# A nanobody against a putative Fis-like DNA-binding protein

The nanobody covers several helical segments and an intervening loop of a putative Fis-like DNA-binding protein from Pseudomonadota. On this surface, aromatic and aliphatic side chains lie among charged ones, and glycines leave patches of backbone accessible.

Target: MALKKQNSESQSKSKKSLSSHVKKAMKKYYQDLNSVEPNGVYDFVMGEVEPELLIATMRFAKNNQSKAAKYLGLNRATLRKKLLKYKIHSDL

Starting nanobody: QLQLVESGGGLVQAGGSLRLSCTASGSPSRMGWFRQGPGKEREFVAYIIVAHGITYYADSVKGRFTISRDNAKNTLYLQMNSLKSEDTAVYYCAALERFLGGSLVWGKGTRVTVSS

Co-folded model of the target and the binder:
Amino acid sequence: MALKKQNSESQSKSKKSLSSHVKKAMKKYYQDLNSVEPNGVYDFVMGEVEPELLIATMRFAKNNQSKAAKYLGLNRATLRKKLLKYKIHSDL
Amino acid sequence: QLQLVESGGGLVQAGGSLRLSCTASGSPSRMGWFRQGPGKEREFVAYIIVAHGITYYADSVKGRFTISRDNAKNTLYLQMNSLKSEDTAVYYCAALERFLGGSLVWGKGTRVTVSS
Repeated sequence: MALKKQNSESQSKSKKSLSSHVKKAMKKYYQDLNSVEPNGVYDFVMGEVEPELLIATMRFAKNNQSKAAKYLGLNRATLRKKLLKYKIHSDL
Repeated sequence: QLQLVESGGGLVQAGGSLRLSCTASGSPSRMGWFRQGPGKEREFVAYIIVAHGITYYADSVKGRFTISRDNAKNTLYLQMNSLKSEDTAVYYCAALERFLGGSLVWGKGTRVTVSS
């Protein structure tokens, strides 16, 4: 009884995907903006996700940008530009 | 409850400079400035992503305004240089506590008047 109850609550929480969380967040953000014209929304949103993806991959690649770019499916110049954009230093 | 207190507004001559401040009572993920000029809709000015320091500016203020943050004081700044009469507005601080599940919170605003 207690195990099934705990598993059910865990499954309910784990059923919420990243995409559903983003969907809810965007709906609320545009509602909160009301009549204000949105600006810079792509980077506003990607600034939550992309830096963490890059940091985790650089850590896994032991700060090797060539390996990290390969793992991410990005060319090296693109990765370098993104690391500079987010102020992610190679000496993490 | 995230709360925002703006200060630094006032009367300034065209070509002059002014620095606005906004102190937050929490740890917002995003902070920014919006403004509403006489007879106009509220419009975006600039924001900063707190965790990474990434900034974005409206085209009308690029090169003249600089947004920055003192993380220790939980305070957002807007340095406004080369001010023009069209910069006359009430400036509102805005903050998003967290991206998921948070609300966009507005300050009460601080008035900036640019005289020619």

Numbering is sequential along each chain rather than by an antibody scheme. All structures are predicted and all binding outcomes inferred from them, with nothing measured.

At the start, binder Arg30, Tyr47 and Leu96 surround target Phe44, while binder Phe34, Arg42 and Trp106 meet target Val36 in the loop. Each step applies script-chosen mutations to the baseline, the best binder so far.

## Step 1: p.Phe99His

Compared with the baseline, p.Phe99His produces much looser predicted binding. Binder Phe99 rests against target Ala25, Met26, Val45 and Glu48, whereas the variant cannot be placed reliably. Histidine may be too polar for this mostly hydrophobic patch, and Phe99 stays.

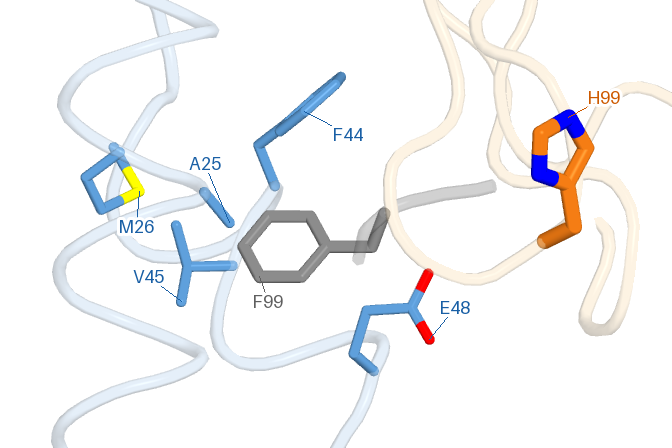
Binder p.Phe99His is overlaid on the earlier pose, with the old side chain gray, the new one orange and target Ala25, Met26, Val45 and Glu48 blue. The close-ups each come from a single predicted structure, whose polar contacts are dashed; only those that persist from model to model count as bonds in the text.

## Step 2: p.Ile49Leu

With p.Ile49Leu, the binder is predicted to outperform the baseline. Isoleucine touches target Gly47, and leucine reaches target Phe44 as well. Moving the branch away from the backbone probably improves the fit, although binder Phe99 and Leu104 give up some packing. Leu49 is carried forward.

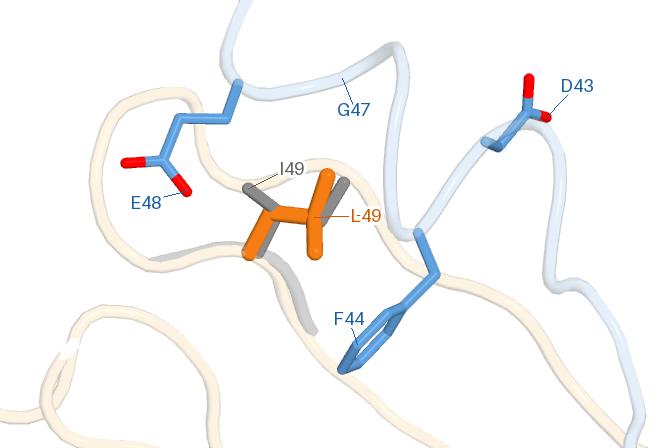
Binder p.Ile49Leu is shown beside target Phe44 and Gly47.

## Step 3: p.Leu49Met, p.Tyr56Phe and p.Leu104Tyr

As a result of p.Leu49Met, p.Tyr56Phe and p.Leu104Tyr, predicted affinity falls sharply. No dependable complex emerges, and the baseline stands. Phenylalanine lacks the hydroxyl with which binder Tyr56 presumably hydrogen-bonds to target Asn39, but any of the mutations could be responsible.

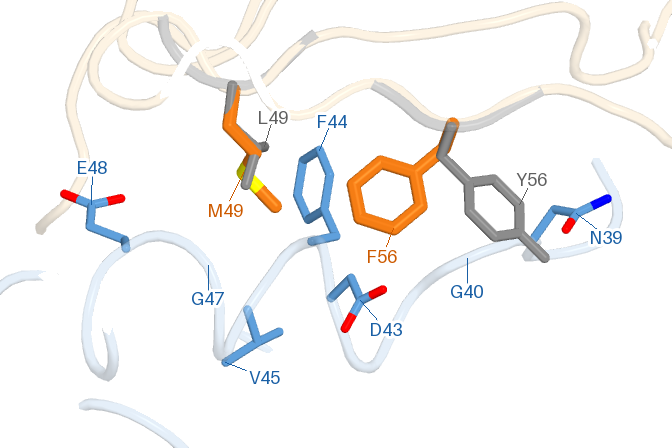
Binder p.Tyr56Phe and p.Leu49Met are overlaid on the earlier pose near target Asn39, Phe44 and Gly47.

## Step 4: p.Tyr56Leu

For predicted binding, p.Tyr56Leu is strongly detrimental. Leucine still touches target Gly40 but loses the tyrosine's hydrogen bond and packing with target Asn39. Hydrophobicity alone seems insufficient at this loop, so Tyr56 remains.

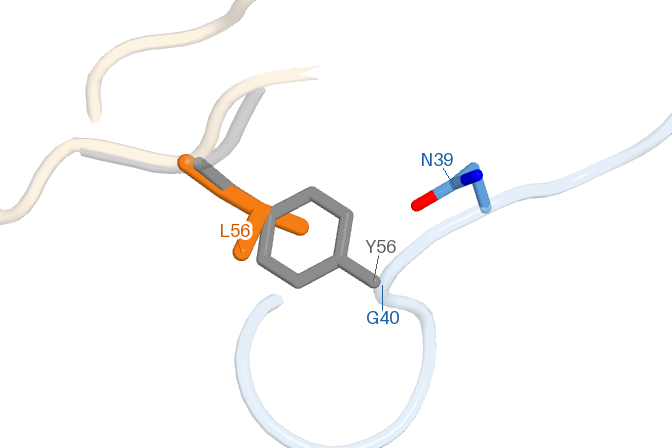
Binder p.Tyr56Leu appears with target Asn39 and Gly40.

## Step 5: p.Tyr47Gln

Relative to the baseline, p.Tyr47Gln gives far looser modelled binding and is discarded. Binder Tyr47 lies against target Gly40 and Phe44 and hydrogen-bonds to their backbone, while glutamine only grazes target Asn39 and Gly40. The cost could reflect the missing ring, the missing bonds or both.

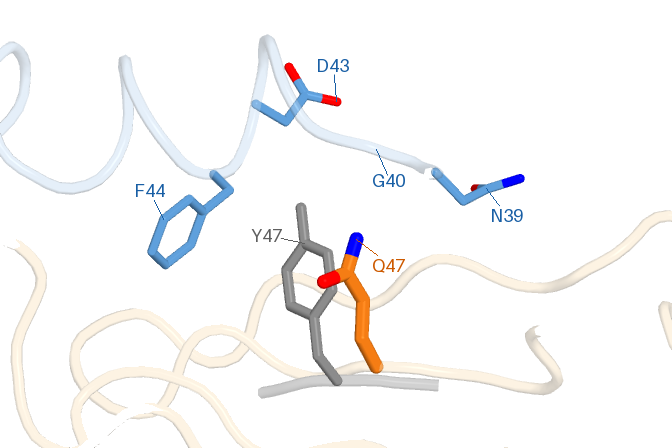
Target Asn39, Gly40 and Phe44 accompany binder p.Tyr47Gln.

## Step 6: p.Ser29Phe, p.Tyr56Pro and p.Ser103Phe

Carrying p.Ser29Phe, p.Tyr56Pro and p.Ser103Phe, the binder is expected to fall far short of the baseline. Binder Ser29 has no stable contact, but Tyr56 and Ser103 hydrogen-bond to target Asn39 and Lys28, respectively. Losing their hydroxyls, or distorting a strand with proline, may explain why no convincing binding mode appears. None is kept.

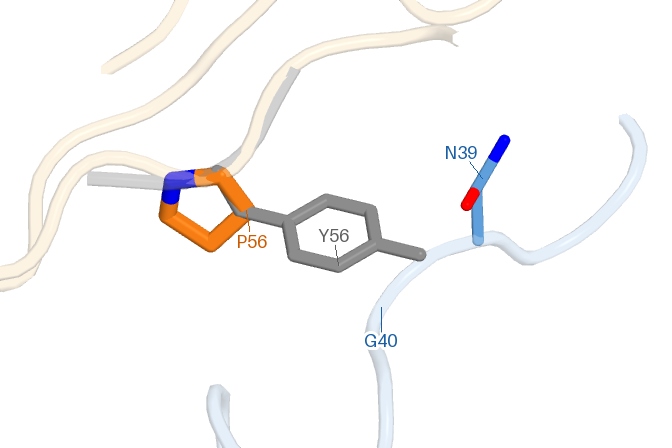
Binder p.Tyr56Pro is superimposed on the earlier pose by target Asn39 and Gly40.

## Step 7: p.Tyr47Asp, p.Tyr56Val and p.Gly102Gln

After p.Tyr47Asp, p.Tyr56Val and p.Gly102Gln, computed affinity drops steeply, and the set is rejected. Both tyrosine rings disappear, a carboxylate arrives near target Asp43, and glutamine adds bulk where glycine skims target Lys28 and Asp32. The variant's placement is uncertain, and these effects cannot be separated.

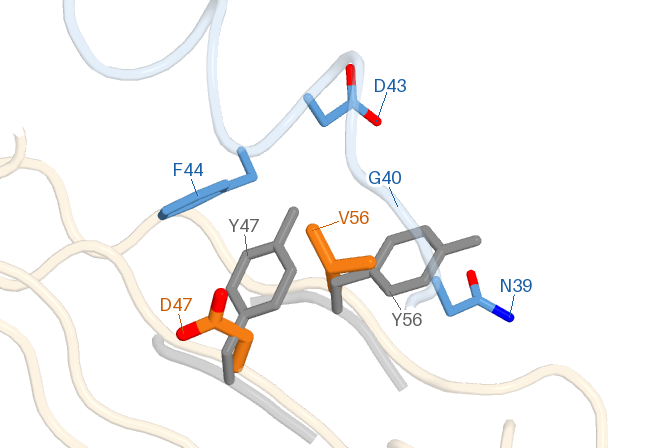
Binder p.Tyr47Asp and p.Tyr56Val appear with target Asn39, Gly40, Asp43 and Phe44.

## Step 8: p.His52Ser

In the prediction, p.His52Ser is highly detrimental to binding. Binder His52 leans on target Pro51 and hydrogen-bonds to target Glu52. Serine merely brushes target Lys87 and is probably too short to replace it. Binder Tyr56 also loses its hold on target Asn39. His52 stays.

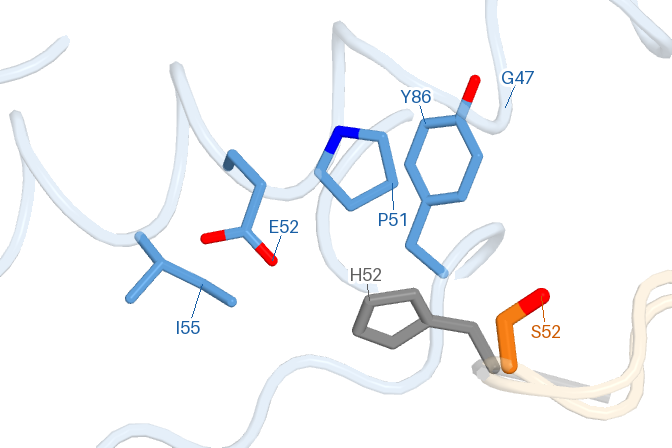
Binder p.His52Ser is drawn with target Pro51, Glu52 and Tyr86.

## Step 9: p.Tyr56Thr

Against the baseline, p.Tyr56Thr produces much weaker predicted binding and is dropped. The complex is too uncertain to interpret, but threonine plausibly holds its hydroxyl too close to the backbone to reach target Asn39 as tyrosine does.

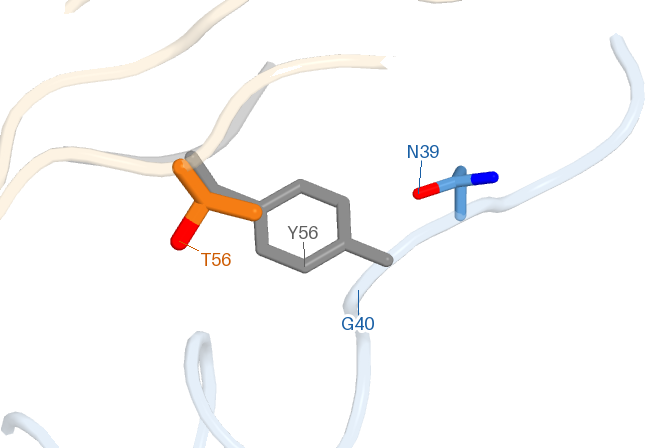
Target Asn39 and Gly40 are shown with binder p.Tyr56Thr.

## Step 10: p.Ile54Phe

With p.Ile54Phe, the binder surpasses the baseline in predicted binding. Isoleucine contacts only target Tyr86, whereas phenylalanine also meets target Asp43 and Lys85. The broader ring appears to bridge two helices, and Phe54 joins the baseline.

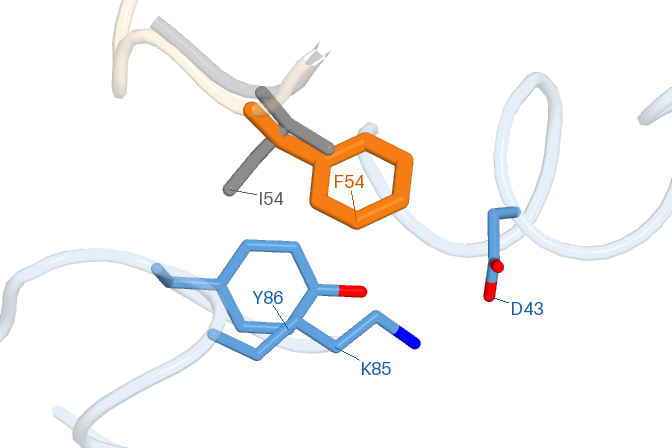
Binder p.Ile54Phe is shown among target Asp43, Lys85 and Tyr86.

## Step 11: p.Arg30Phe

As a result of p.Arg30Phe, expected affinity decreases. Binder Arg30 forms a salt bridge with target Glu48 and a hydrogen bond to the backbone of target Phe44. Phenylalanine preserves packing on that residue but neither polar interaction, which likely explains the loss. Arg30 is retained.

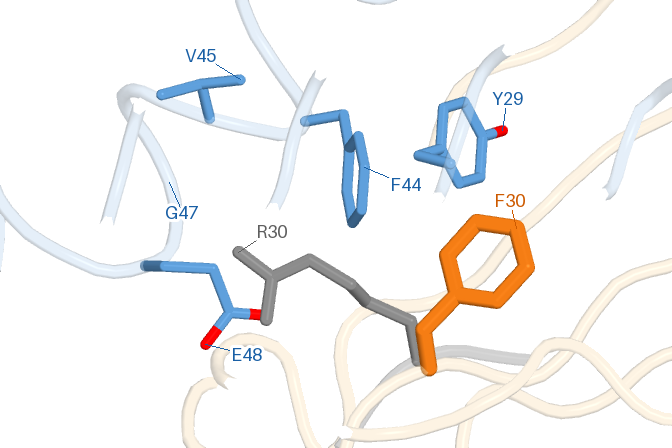
Binder p.Arg30Phe appears beside target Phe44 and Glu48.

## Step 12: p.Tyr47Val, p.Leu49Ile and p.His52Asp

Together, p.Tyr47Val, p.Leu49Ile and p.His52Asp are severely detrimental to modelled binding. They remove a ring from beside target Phe44, reverse step 2 and put a negative charge near target Glu52. Each could contribute, but no trustworthy pose is available to check. The baseline is unchanged.

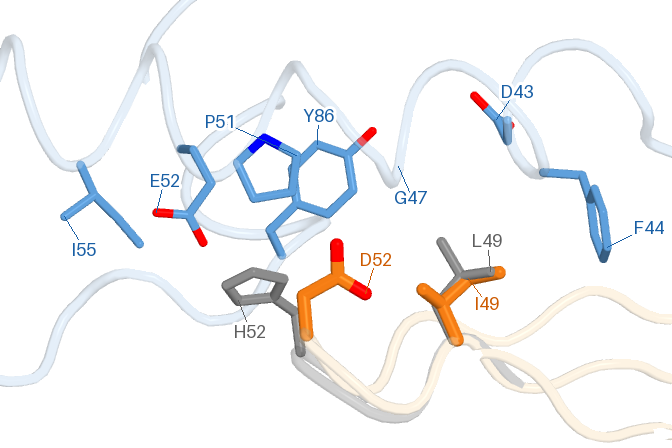
Binder p.His52Asp and p.Leu49Ile are overlaid on the earlier pose near target Phe44, Pro51 and Glu52.

## Step 13: p.Tyr47Phe, p.Leu49Phe and p.Phe99Ile

Compared with the baseline, p.Tyr47Phe, p.Leu49Phe and p.Phe99Ile produce tighter predicted binding, and all are carried forward. Binder Phe47 forfeits the tyrosine's hydrogen bonds but lies against target Asp43 and Phe44, suggesting that the ring matters more than the hydroxyl. Binder Phe49 keeps the leucine's contacts and adds target Glu48.

Binder Ile99 leaves target Ala25 and Met26, stays against Val45 and Glu48, and hydrogen-bonds to the latter through its own backbone. Binder His52 meanwhile trades its bond to target Glu52 for one to the backbone of target Gly47. No single mutation can be credited with the gain.

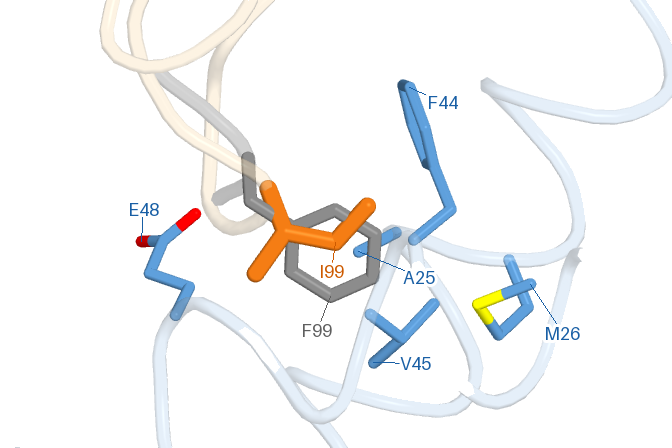
Binder p.Phe99Ile is drawn with target Ala25, Met26, Val45 and Glu48.

## Step 14: p.Arg30Tyr

Bearing p.Arg30Tyr, the binder is predicted to underperform the baseline by a wide margin. Tyrosine touches target Phe44 without the arginine's salt bridge or hydrogen bond, and binder Ile99 loses its bond to target Glu48. Again a ring seems a poor substitute for the charged group, and Arg30 stays.

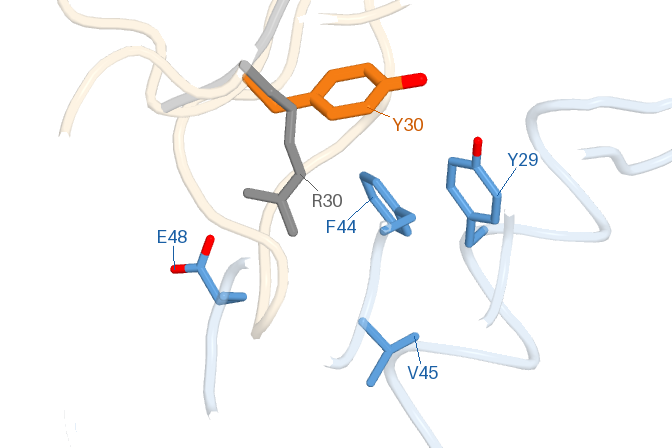
Target Phe44 and Glu48 accompany binder p.Arg30Tyr.

## Step 15: p.Leu104Lys

Following p.Leu104Lys, computed affinity decreases greatly. Binder Leu104 nestles against target Tyr29 and Asp32, with its backbone hydrogen-bonded to the aspartate. Lysine could in principle pair with that acid, yet no reliable complex results. The site may prefer nonpolar packing, and leucine remains.

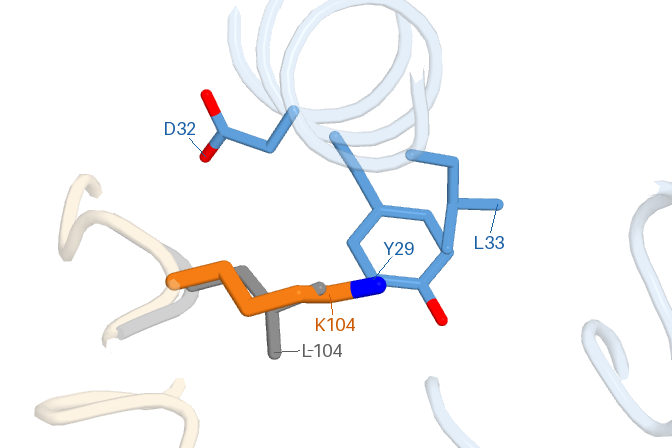
Binder p.Leu104Lys is superimposed on the earlier pose by target Tyr29, Asp32 and Leu33.

## Step 16: p.Phe47Val, p.Tyr56Leu and p.Ile99Tyr

For predicted binding, p.Phe47Val, p.Tyr56Leu and p.Ile99Tyr are jointly very detrimental and are not adopted. The rings facing target Phe44 and Asn39 are gone, and the binder's position is unresolved. Binder Leu56 is costly alone in step 4, but the other mutations' shares are unknown.

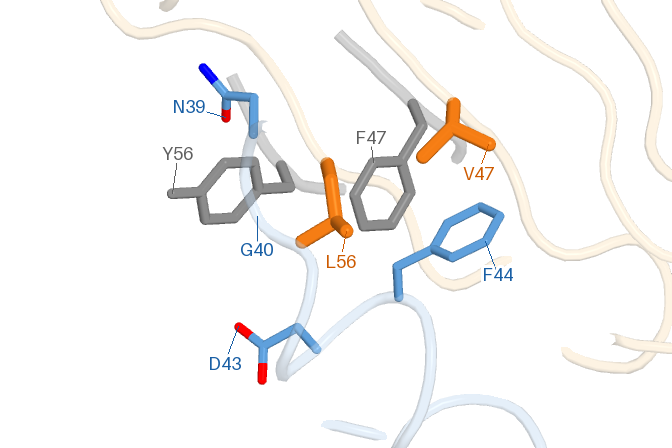
Binder p.Tyr56Leu and p.Phe47Val appear with target Asn39, Gly40, Asp43 and Phe44.

## Step 17: p.Tyr56Asn

Relative to the baseline, p.Tyr56Asn yields looser modelled binding. Asparagine makes only glancing contact with target Asn39 and Gly40, and the tyrosine's hydrogen bond is lost. Polarity without reach appears inadequate, so Tyr56 is kept.

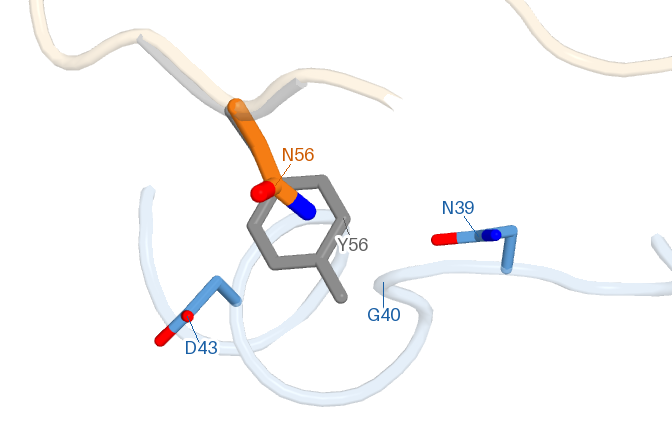
Binder p.Tyr56Asn is shown near target Asn39, Gly40 and Asp43.

## Step 18: p.Ile99Leu

With p.Ile99Leu, the binder is expected to perform much like the baseline. Leucine preserves the contact with target Val45 and the main-chain hydrogen bond to target Glu48, while shifting its packing from Glu48 to target Ala25. The exchange seems even, and Ile99 stays.

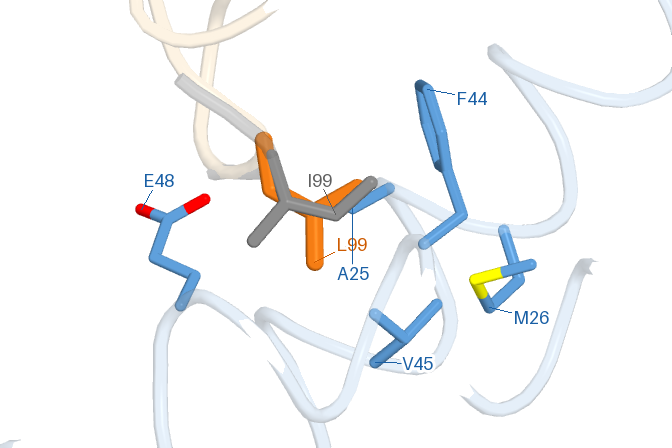
Binder p.Ile99Leu is drawn beside target Ala25, Val45 and Glu48.

## The resulting nanobody

The best design comes from step 13 and is predicted to bind far better than the start, with a confidently modelled interface. Its net mutations are p.Tyr47Phe, p.Ile49Phe, p.Ile54Phe and p.Phe99Ile.

Final nanobody: QLQLVESGGGLVQAGGSLRLSCTASGSPSRMGWFRQGPGKEREFVAFIFVAHGFTYYADSVKGRFTISRDNAKNTLYLQMNSLKSEDTAVYYCAALERILGGSLVWGKGTRVTVSS

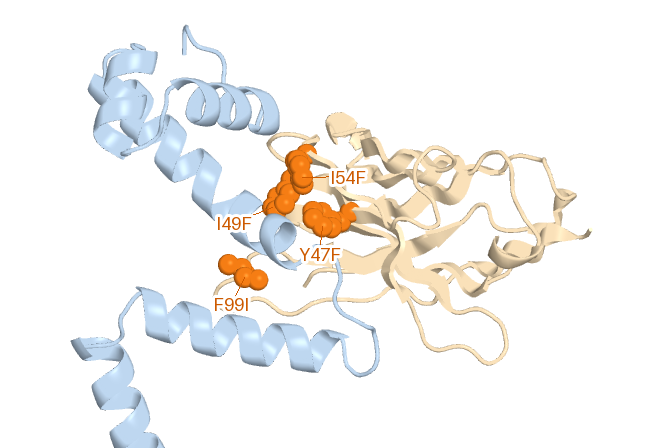
The final complex has the target in pale blue and the binder in pale orange, with side chains that differ from the start as orange spheres.

## What this target wants from a binder

The predictions favor aromatic packing along the target helix that bears Asp43, Phe44 and Gly47. Phenylalanines at binder positions 47 and 49 supply it, though they are tested only in combination, and another at 54 extends it to target Lys85. Binder position 99 accepts isoleucine or leucine against target Val45, and Leu104 suits target Tyr29 and Asp32.

Around this core, they favor polar side chains long enough to reach their partners: binder Arg30 for target Glu48, binder Tyr56 for target Asn39, and binder His52 for target Gly47 and Pro51.

They argue against trading the binder's Arg30 for an aromatic residue, shortening His52 or Tyr56, replacing the ring at 47 with glutamine, and introducing histidine at 99 or lysine at 104.